# Nanobody Design Against a Flavobacteriaceae PAS Domain Protein

The target was a PAS domain S-box-containing protein from Flavobacteriaceae, or possibly one domain of it: MSEMKLYDKAAERFYRSKPLNCFPLLSHDFTCNYFDAFCEHFSDSSDLWQLSQVNNWDGFTERDKNSIKENLVVIVTDMNLKIVFASSNISDLTGYKKNEVIGRKPSMFQGSETSESVKNRIRTAVGQGRSFEETLINYKKNGSPYTCSIKGKPLFDKKGELVNFIAYERAVA

The starting nanobody, numbered sequentially along its chain, was: QVQLQESGGGLVQAGGSLRLSCAASGSVSDFPAMGWYRQAPGKQREFVAISEDVFLDYAGSVKGRFTISRDNAKNTVYLQMNSLEPEDTAVYYCNVRANLKAYWGQGTQVTVSA

Computed backbone of the complex, before any changes:
Amino acid sequence: MSEMKLYDKAAERFYRSKPLNCFPLLSHDFTCNYFDAFCEHFSDSSDLWQLSQVNNWDGFTERDKNSIKENLVVIVTDMNLKIVFASSNISDLTGYKKNEVIGRKPSMFQGSETSESVKNRIRTAVGQGRSFEETLINYKKNGSPYTCSIKGKPLFDKKGELVNFIAYERAVA
Amino acid sequence: QVQLQESGGGLVQAGGSLRLSCAASGSVSDFPAMGWYRQAPGKQREFVAISEDVFLDYAGSVKGRFTISRDNAKNTVYLQMNSLEPEDTAVYYCNVRANLKAYWGQGTQVTVSA
Repeated sequence: MSEMKLYDKAAERFYRSKPLNCFPLLSHDFTCNYFDAFCEHFSDSSDLWQLSQVNNWDGFTERDKNSIKENLVVIVTDMNLKIVFASSNISDLTGYKKNEVIGRKPSMFQGSETSESVKNRIRTAVGQGRSFEETLINYKKNGSPYTCSIKGKPLFDKKGELVNFIAYERAVA
Repeated sequence: QVQLQESGGGLVQAGGSLRLSCAASGSVSDFPAMGWYRQAPGKQREFVAISEDVFLDYAGSVKGRFTISRDNAKNTVYLQMNSLEPEDTAVYYCNVRANLKAYWGQGTQVTVSA
């Protein structure tokens, strides 16, 4: 399946799964603010779960699902390292909105002070289908550097083929 | 070519313990991830535990009762199963990853009687 067809499927499921009811018996302003935050976390989790079903992931665990609730930034790529999913909080970490990163590579966050040895270790782990944990300098949309902790792991389908990589990211001091 | 040899299943009373093992061999010498899944009759296969380079993980239903460990010199993964319950009755499958592929064992039956 092409990356665009997968992206279109994810977008379709996202719109179909969104709750339309933001108006319980309480004040609209208070209720909508609470529901807006809840709906964002629900939408990210639902989209990630739907992606796991479309790609037939094996071993996608409760810990992986809980990462969005723990406010980690979650990124999923295809085998060419093009981003096919990003959690909504990516804008808080990077300054890019999720629709600005889909279809691009995570190298879009790198810059002049990003260590070549760290990049090479990540490249090697990805090529070997291995998990990795690294800390590297990344750059926000406005050009400001930040130190990023990244933990990545391969995702295999139920036929045993490597189909995606998932990464969990946060800023560190 | 990867071959998996599973052992350690059997019948045990509730509250008992079993230790599963799975030895991986073949033309590949590096196994970044080794773990266990299980399938009860009439249910889908479910994740149990995995040991990978950067983390260990467990299904919530077995956390605190099961312990995964491995011997990298022997390319063998173990699942120590304590405080077994009848709901743990299933065929347990070894799963290993090598050379950008995941491999499955034939499965070993674990039966926990009340």

All structures and binding outcomes here were computed, with no measured affinities behind them.

## 1. Trial R97S

The substitution R97S in CDR3 was predicted to diminish binding. It replaced a long, positive side chain with a small polar one. Neither design docked reliably, so no contact could explain the decline, and the starting design remained the baseline.

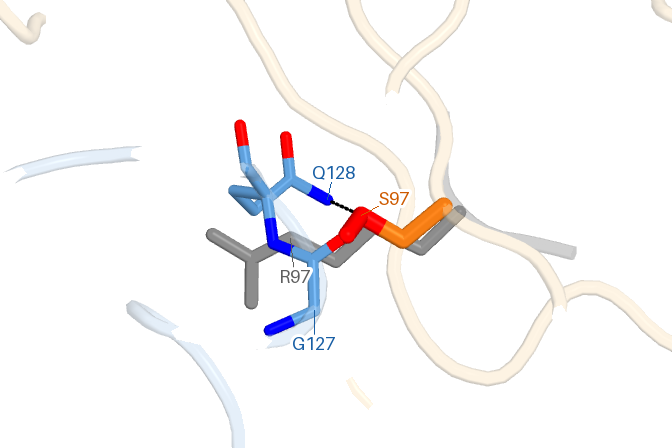
R97S near target Gly127 and Gln128, with the old binder laid onto the new pose, the old side chain in gray, the new one in orange and target residues in blue. The close-ups each come from a single predicted structure, whose polar contacts are dashed; the discussion ignores those that don't recur across predictions.

## 2. Trial K101N

K101N, also in CDR3, underperformed in silico. It exchanged a positive charge for a neutral amide, but the binder's placement stayed too uncertain to suggest a cause.

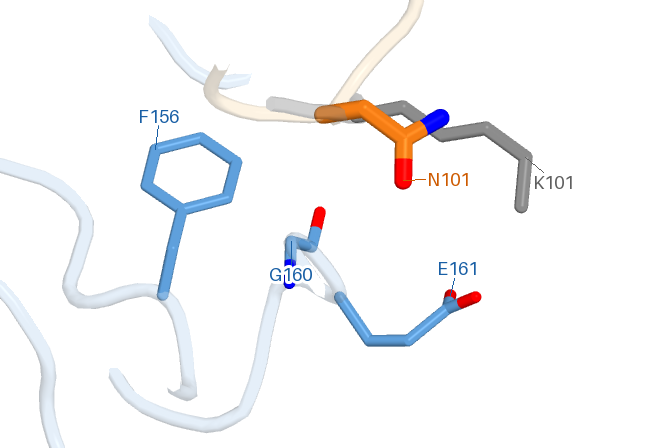
K101N with target Phe156, Gly160 and Glu161.

## 3. Trial E52R

For E52R in CDR2, the predicted effect was negative. The substitution reversed a charge, again with no dependable model of the complex before or after.

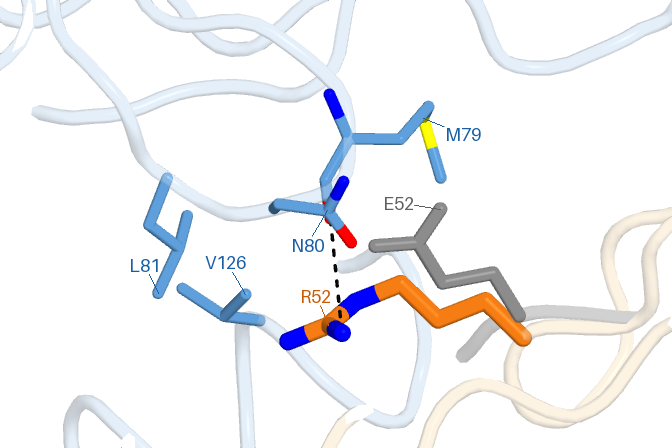
E52R near target Met79, Asn80, Leu81 and Val126, with the old binder laid onto the new pose.

## 4. Trial A102F

A102F in CDR3 was expected to hurt. An aromatic ring offers much more nonpolar surface than a methyl group, yet the binder still found no convincing position.

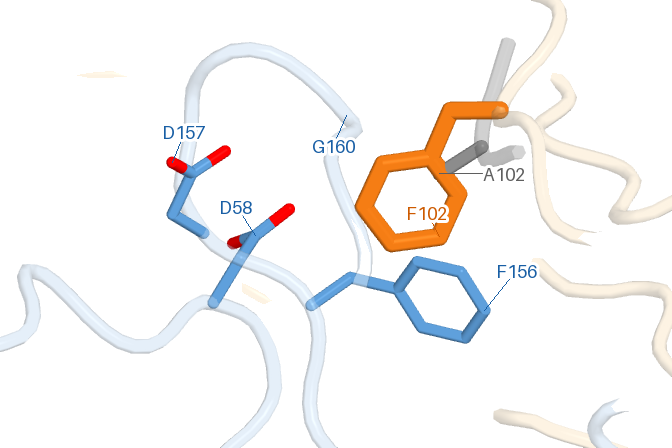
A102F with target Asp58, Phe156, Asp157 and Gly160.

## 5. Trial D57E

D57E in CDR2 was predicted to boost binding. The binder now docked credibly, with its Glu57 forming a salt bridge to target Lys151. Glutamate reaches one methylene farther than aspartate, which may have allowed the pairing in this pose. This design became the baseline.

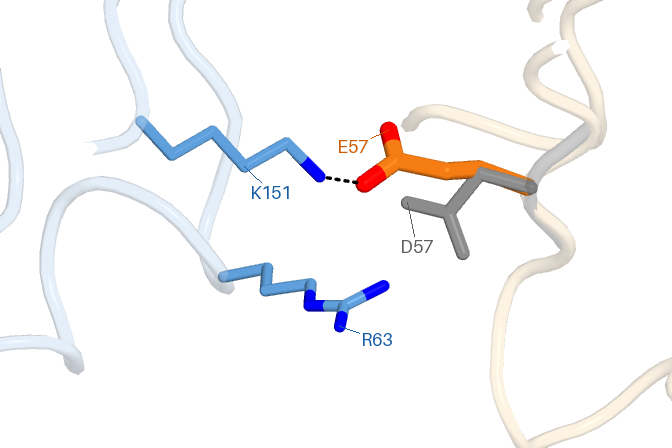
D57E near target Arg63 and Lys151, with the old binder laid onto the new pose.

## 6. Trial A102R

A102R in CDR3 outperformed the baseline in silico. Binder Ala102 had rested against target Phe156 and shared a backbone hydrogen bond with Gly160. Arg102 instead formed a salt bridge with target Asp58, a pairing unavailable to alanine or phenylalanine.

The pose also shifted. Binder Arg45 lost its own bridge to Asp58, while binder Tyr37 left target Gly59 and hydrogen-bonded to Asp58. Hydrogen bonds from CDR2 to target Ser131 rearranged too, so the benefit may have extended beyond one charge pair. The substitution was kept.

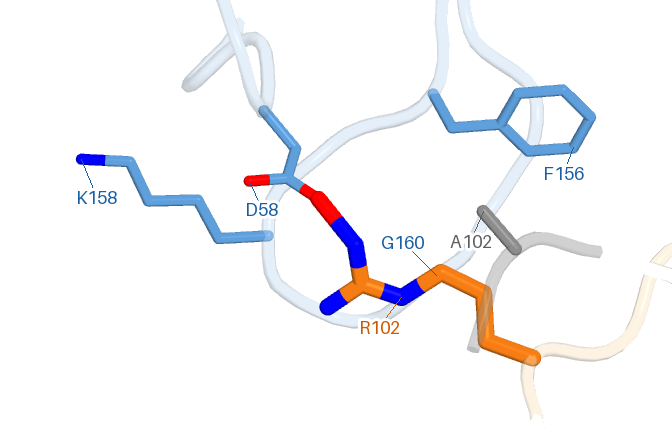
A102R with target Asp58, Phe156, Lys158 and Gly160.

## 7. Trial L100F

L100F in CDR3 was expected to hurt badly. Binder Leu100 had packed against target Phe156, whereas the phenylalanine variant could not be placed reliably. The larger, rigid ring may not have fitted where leucine did.

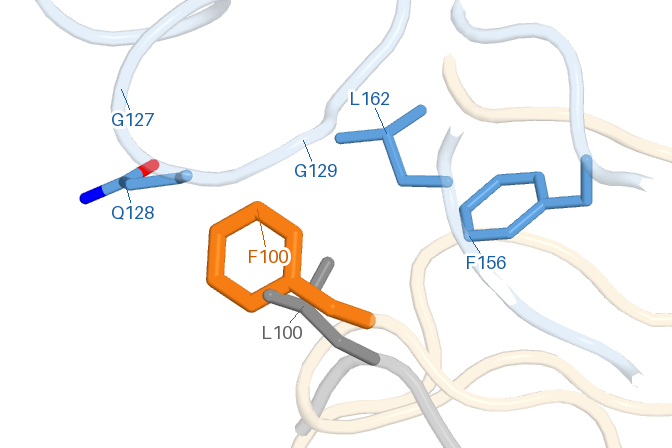
L100F with target Gln128, Gly129, Phe156 and Leu162.

## 8. Trial D53F

The predicted effect of D53F in CDR2 was strongly negative. Binder Asp53 had made a salt bridge with target Arg130 and a hydrogen bond to the Ser131 backbone. A phenyl ring could replace neither, which plausibly explained why the model lost its defined binding mode.

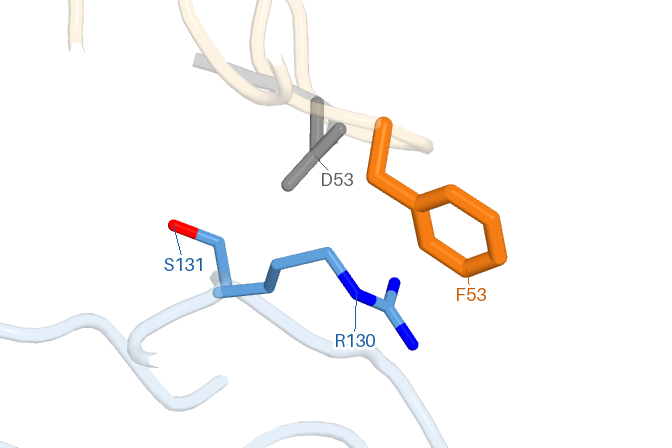
D53F with target Arg130 and Ser131.

## 9. Trial E57S

E57S in CDR2 was expected to help. In the current pose, binder Glu57 had bridged to target Lys153 and both touched and hydrogen-bonded to Thr61, but it also lay near the negative Asp64. Ser57 retained a hydrogen bond to Lys153 without carrying a charge, so relief of repulsion may have outweighed the lost bridge.

Binder Tyr37, Phe47 and Val54 gained packing against target Asp58, Gly59 and Ser131, respectively. Binder Asp53 lost its bond to the Ser131 backbone, and Phe55 left target Arg63. Ser57 was carried forward.

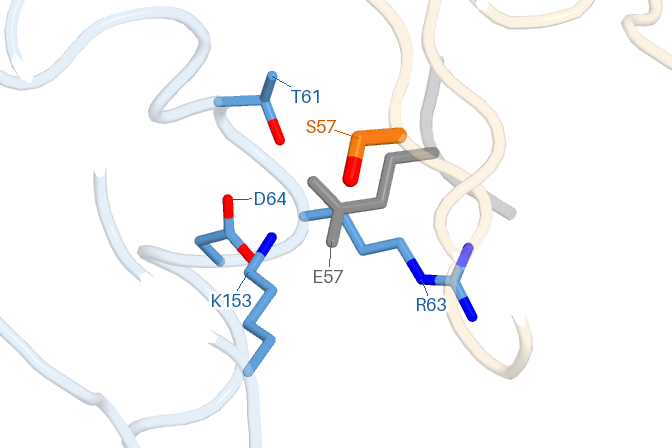
E57S with target Thr61, Arg63, Asp64 and Lys153.

## 10. Trial D53L

D53L in CDR2 underperformed in silico. Binder Leu53 traded the salt bridge with target Arg130 for packing against Ser131 and Phe132. Binder Asp30 and Pro32 also lost hold of Arg130, and Val54 lost a backbone hydrogen bond to Ser131. New contacts from binder Glu52 and Leu100 did not compensate. Together with D53F, this suggested that position 53 needed charge more than nonpolar surface.

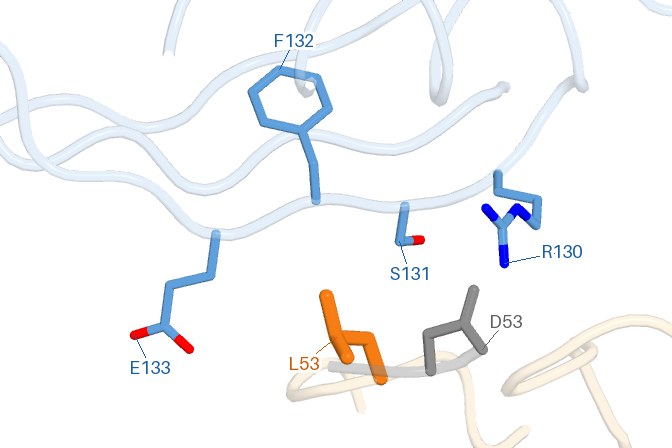
D53L with target Arg130, Ser131, Phe132 and Glu133.

## 11. Trial R97L

R97L in CDR3 was predicted to diminish binding. Like arginine, binder Leu97 lay against target Phe156, and it also touched Gly129. However, the pose moved, separating binder Asp30 from target Arg130 and binder Tyr37 from target Asp58. Those losses apparently outweighed new packing on target Gln128 and a restored bridge between binder Arg45 and Asp58.

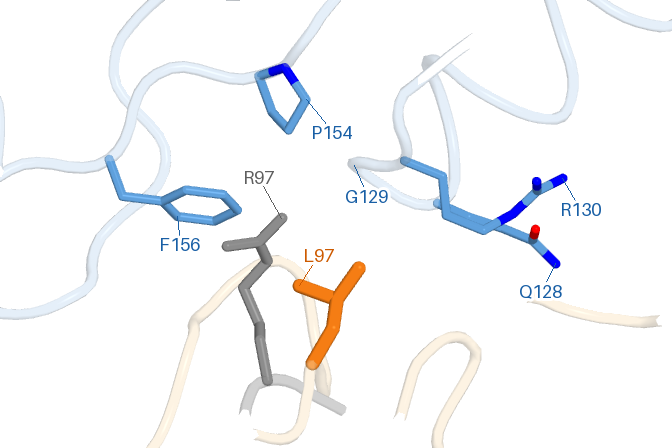
R97L with target Gln128, Gly129, Arg130, Pro154 and Phe156.

## 12. Trial P32S

For P32S in CDR1, the predicted effect was positive. Both proline and serine packed against target Arg130, so the gain probably arose elsewhere. Binder Asp53 added a backbone hydrogen bond to target Ser131, and binder Arg97 bonded to the backbone of target Gly160. Removing proline's ring constraint may have let the loops settle better. Ser32 joined the baseline.

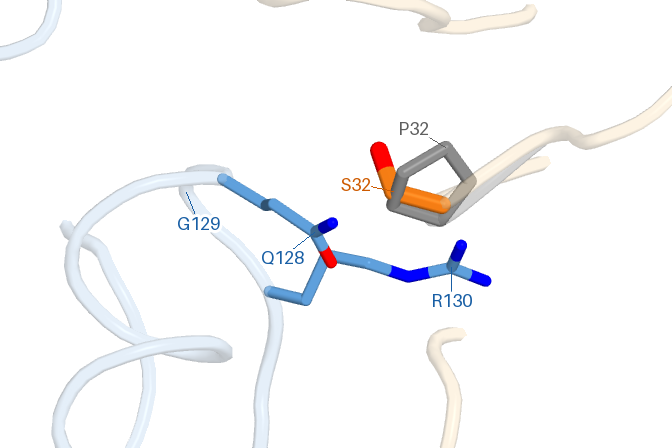
P32S with target Gln128, Gly129 and Arg130.

## 13. Trial E52D

E52D in CDR2 was predicted to boost binding. Binder Glu52 had only grazed target Ser131, Lys153 and Pro154, whereas Asp52 hydrogen-bonded to Ser131. The shorter side chain seemingly placed its carboxylate better, even though the backbone of binder Asp53 and Val54 lost bonds to Ser131, and Val54 lost another to target Lys151. The substitution was retained.

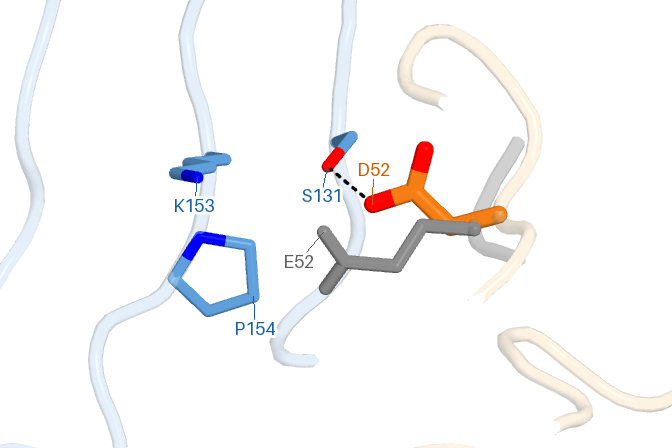
E52D with target Ser131, Lys153 and Pro154.

## 14. Trial R97V

R97V in CDR3 underperformed by a wide margin in silico. Valine still touched target Phe156, but binder Leu100 lost that contact and binder Phe55 left target Gly152. Only binder Phe47 gained a contact, with target Thr61. Since serine and leucine had also fared worse, arginine's length or charge may have supported the surrounding interface.

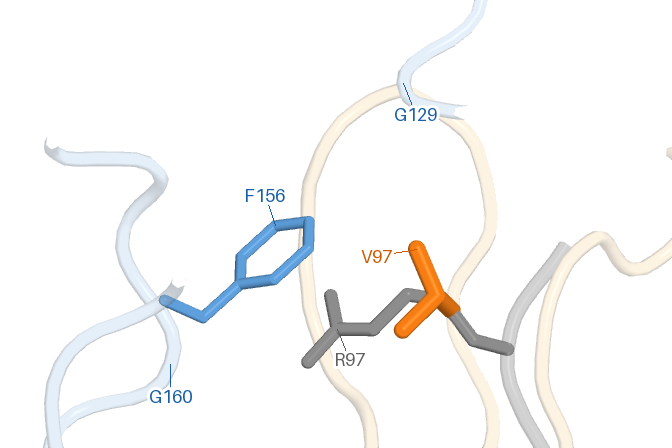
R97V with target Gly129, Phe156 and Gly160.

## 15. Trial F55Q

F55Q in CDR2 was predicted to diminish binding sharply. Binder Phe55 had covered a strand surface formed by target Ser131, Lys151, Gly152, Lys153 and Tyr168. With glutamine, no trustworthy complex emerged. A flat ring probably suited the space over glycine and the lysines' hydrocarbon stems better than a flexible amide did.

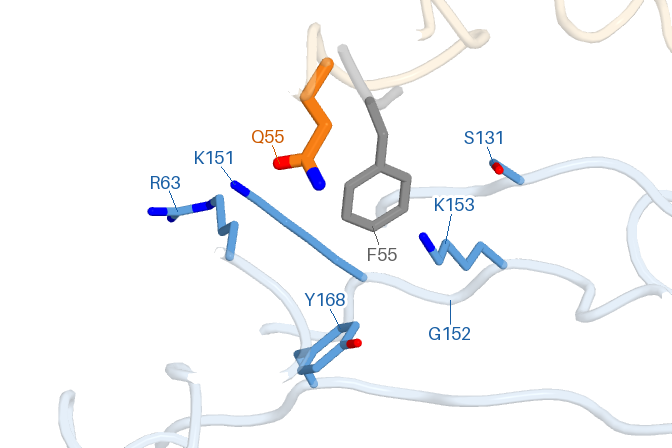
F55Q with target Ser131, Lys151, Gly152, Lys153 and Tyr168.

## 16. Trial D52S

For D52S in CDR2, the predicted effect was large and negative. Binder Ser52 hydrogen-bonded to target Ser131 just as Asp52 had, so the contacts did not explain the drop. Aspartate's charge or geometry may have mattered on this lysine- and arginine-rich surface.

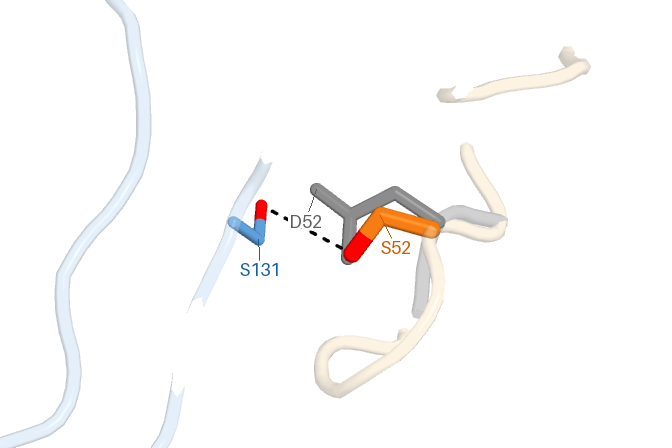
D52S with target Ser131.

## 17. Trial D52A

D52A in CDR2 was expected to hurt severely. Alanine lacked both the charge and the group that had bonded to target Ser131, and the docking became unreliable. With the arginine, glutamate and serine results, this pointed to a preference for a short acid at binder position 52.

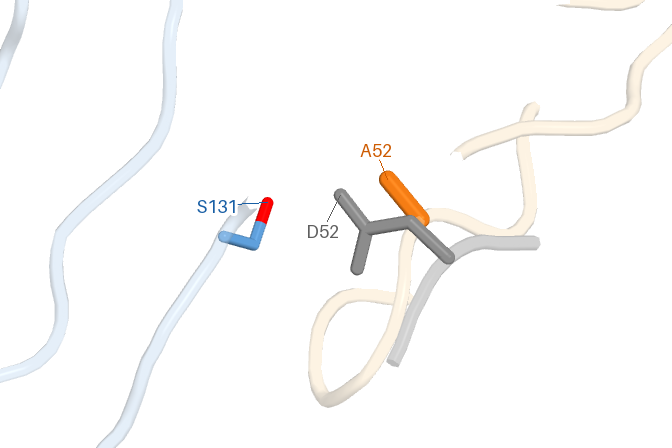
D52A with target Ser131.

## What the target wanted

The best design came from trial 13 and carried P32S, E52D, E57S and A102R: QVQLQESGGGLVQAGGSLRLSCAASGSVSDFSAMGWYRQAPGKQREFVAISDDVFLSYAGSVKGRFTISRDNAKNTVYLQMNSLEPEDTAVYYCNVRANLKRYWGQGTQVTVSA

It far outperformed the starting design in silico and had a confidently modelled interface.

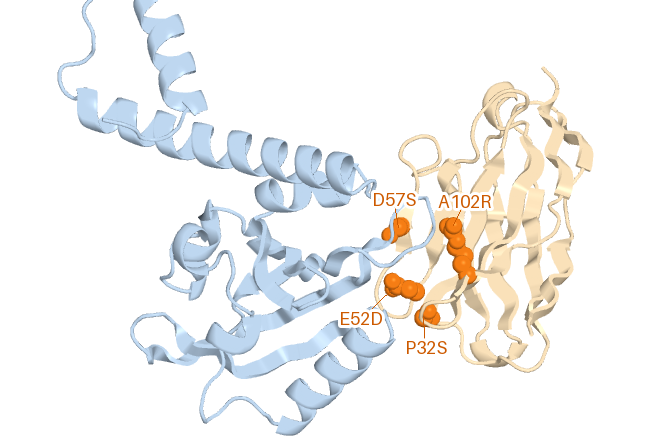
The final complex, with the target in pale blue, the binder in pale orange and side chains that differ from the start as orange spheres.

The predictions favored acidic binder residues around target Arg130 and Ser131. Asp30 and Asp53 paired with the arginine, Ser32 packed against it, and Asp52 hydrogen-bonded to the serine. Beside them, binder Val54 and the aromatic Phe55 covered the target's strands.

In CDR3, the models favored Arg97 and Leu100 against target Phe156, with Leu100 also reaching Leu162 and Asn99 touching Gln128. Framework Tyr37 and Phe47 met the target's Asp58–Gly59 loop. Serine at binder position 57 and arginine at 102 were preferred, although neither remained among the final model's main contacts. Binder Lys63 sat near target Arg63, a possible repulsion that went untested.

The substitutions to avoid, according to the predictions, were nonpolar residues at binder position 53, loss of the short acid at 52, a polar amide at 55, smaller neutral residues at 97 and an aromatic ring at 100.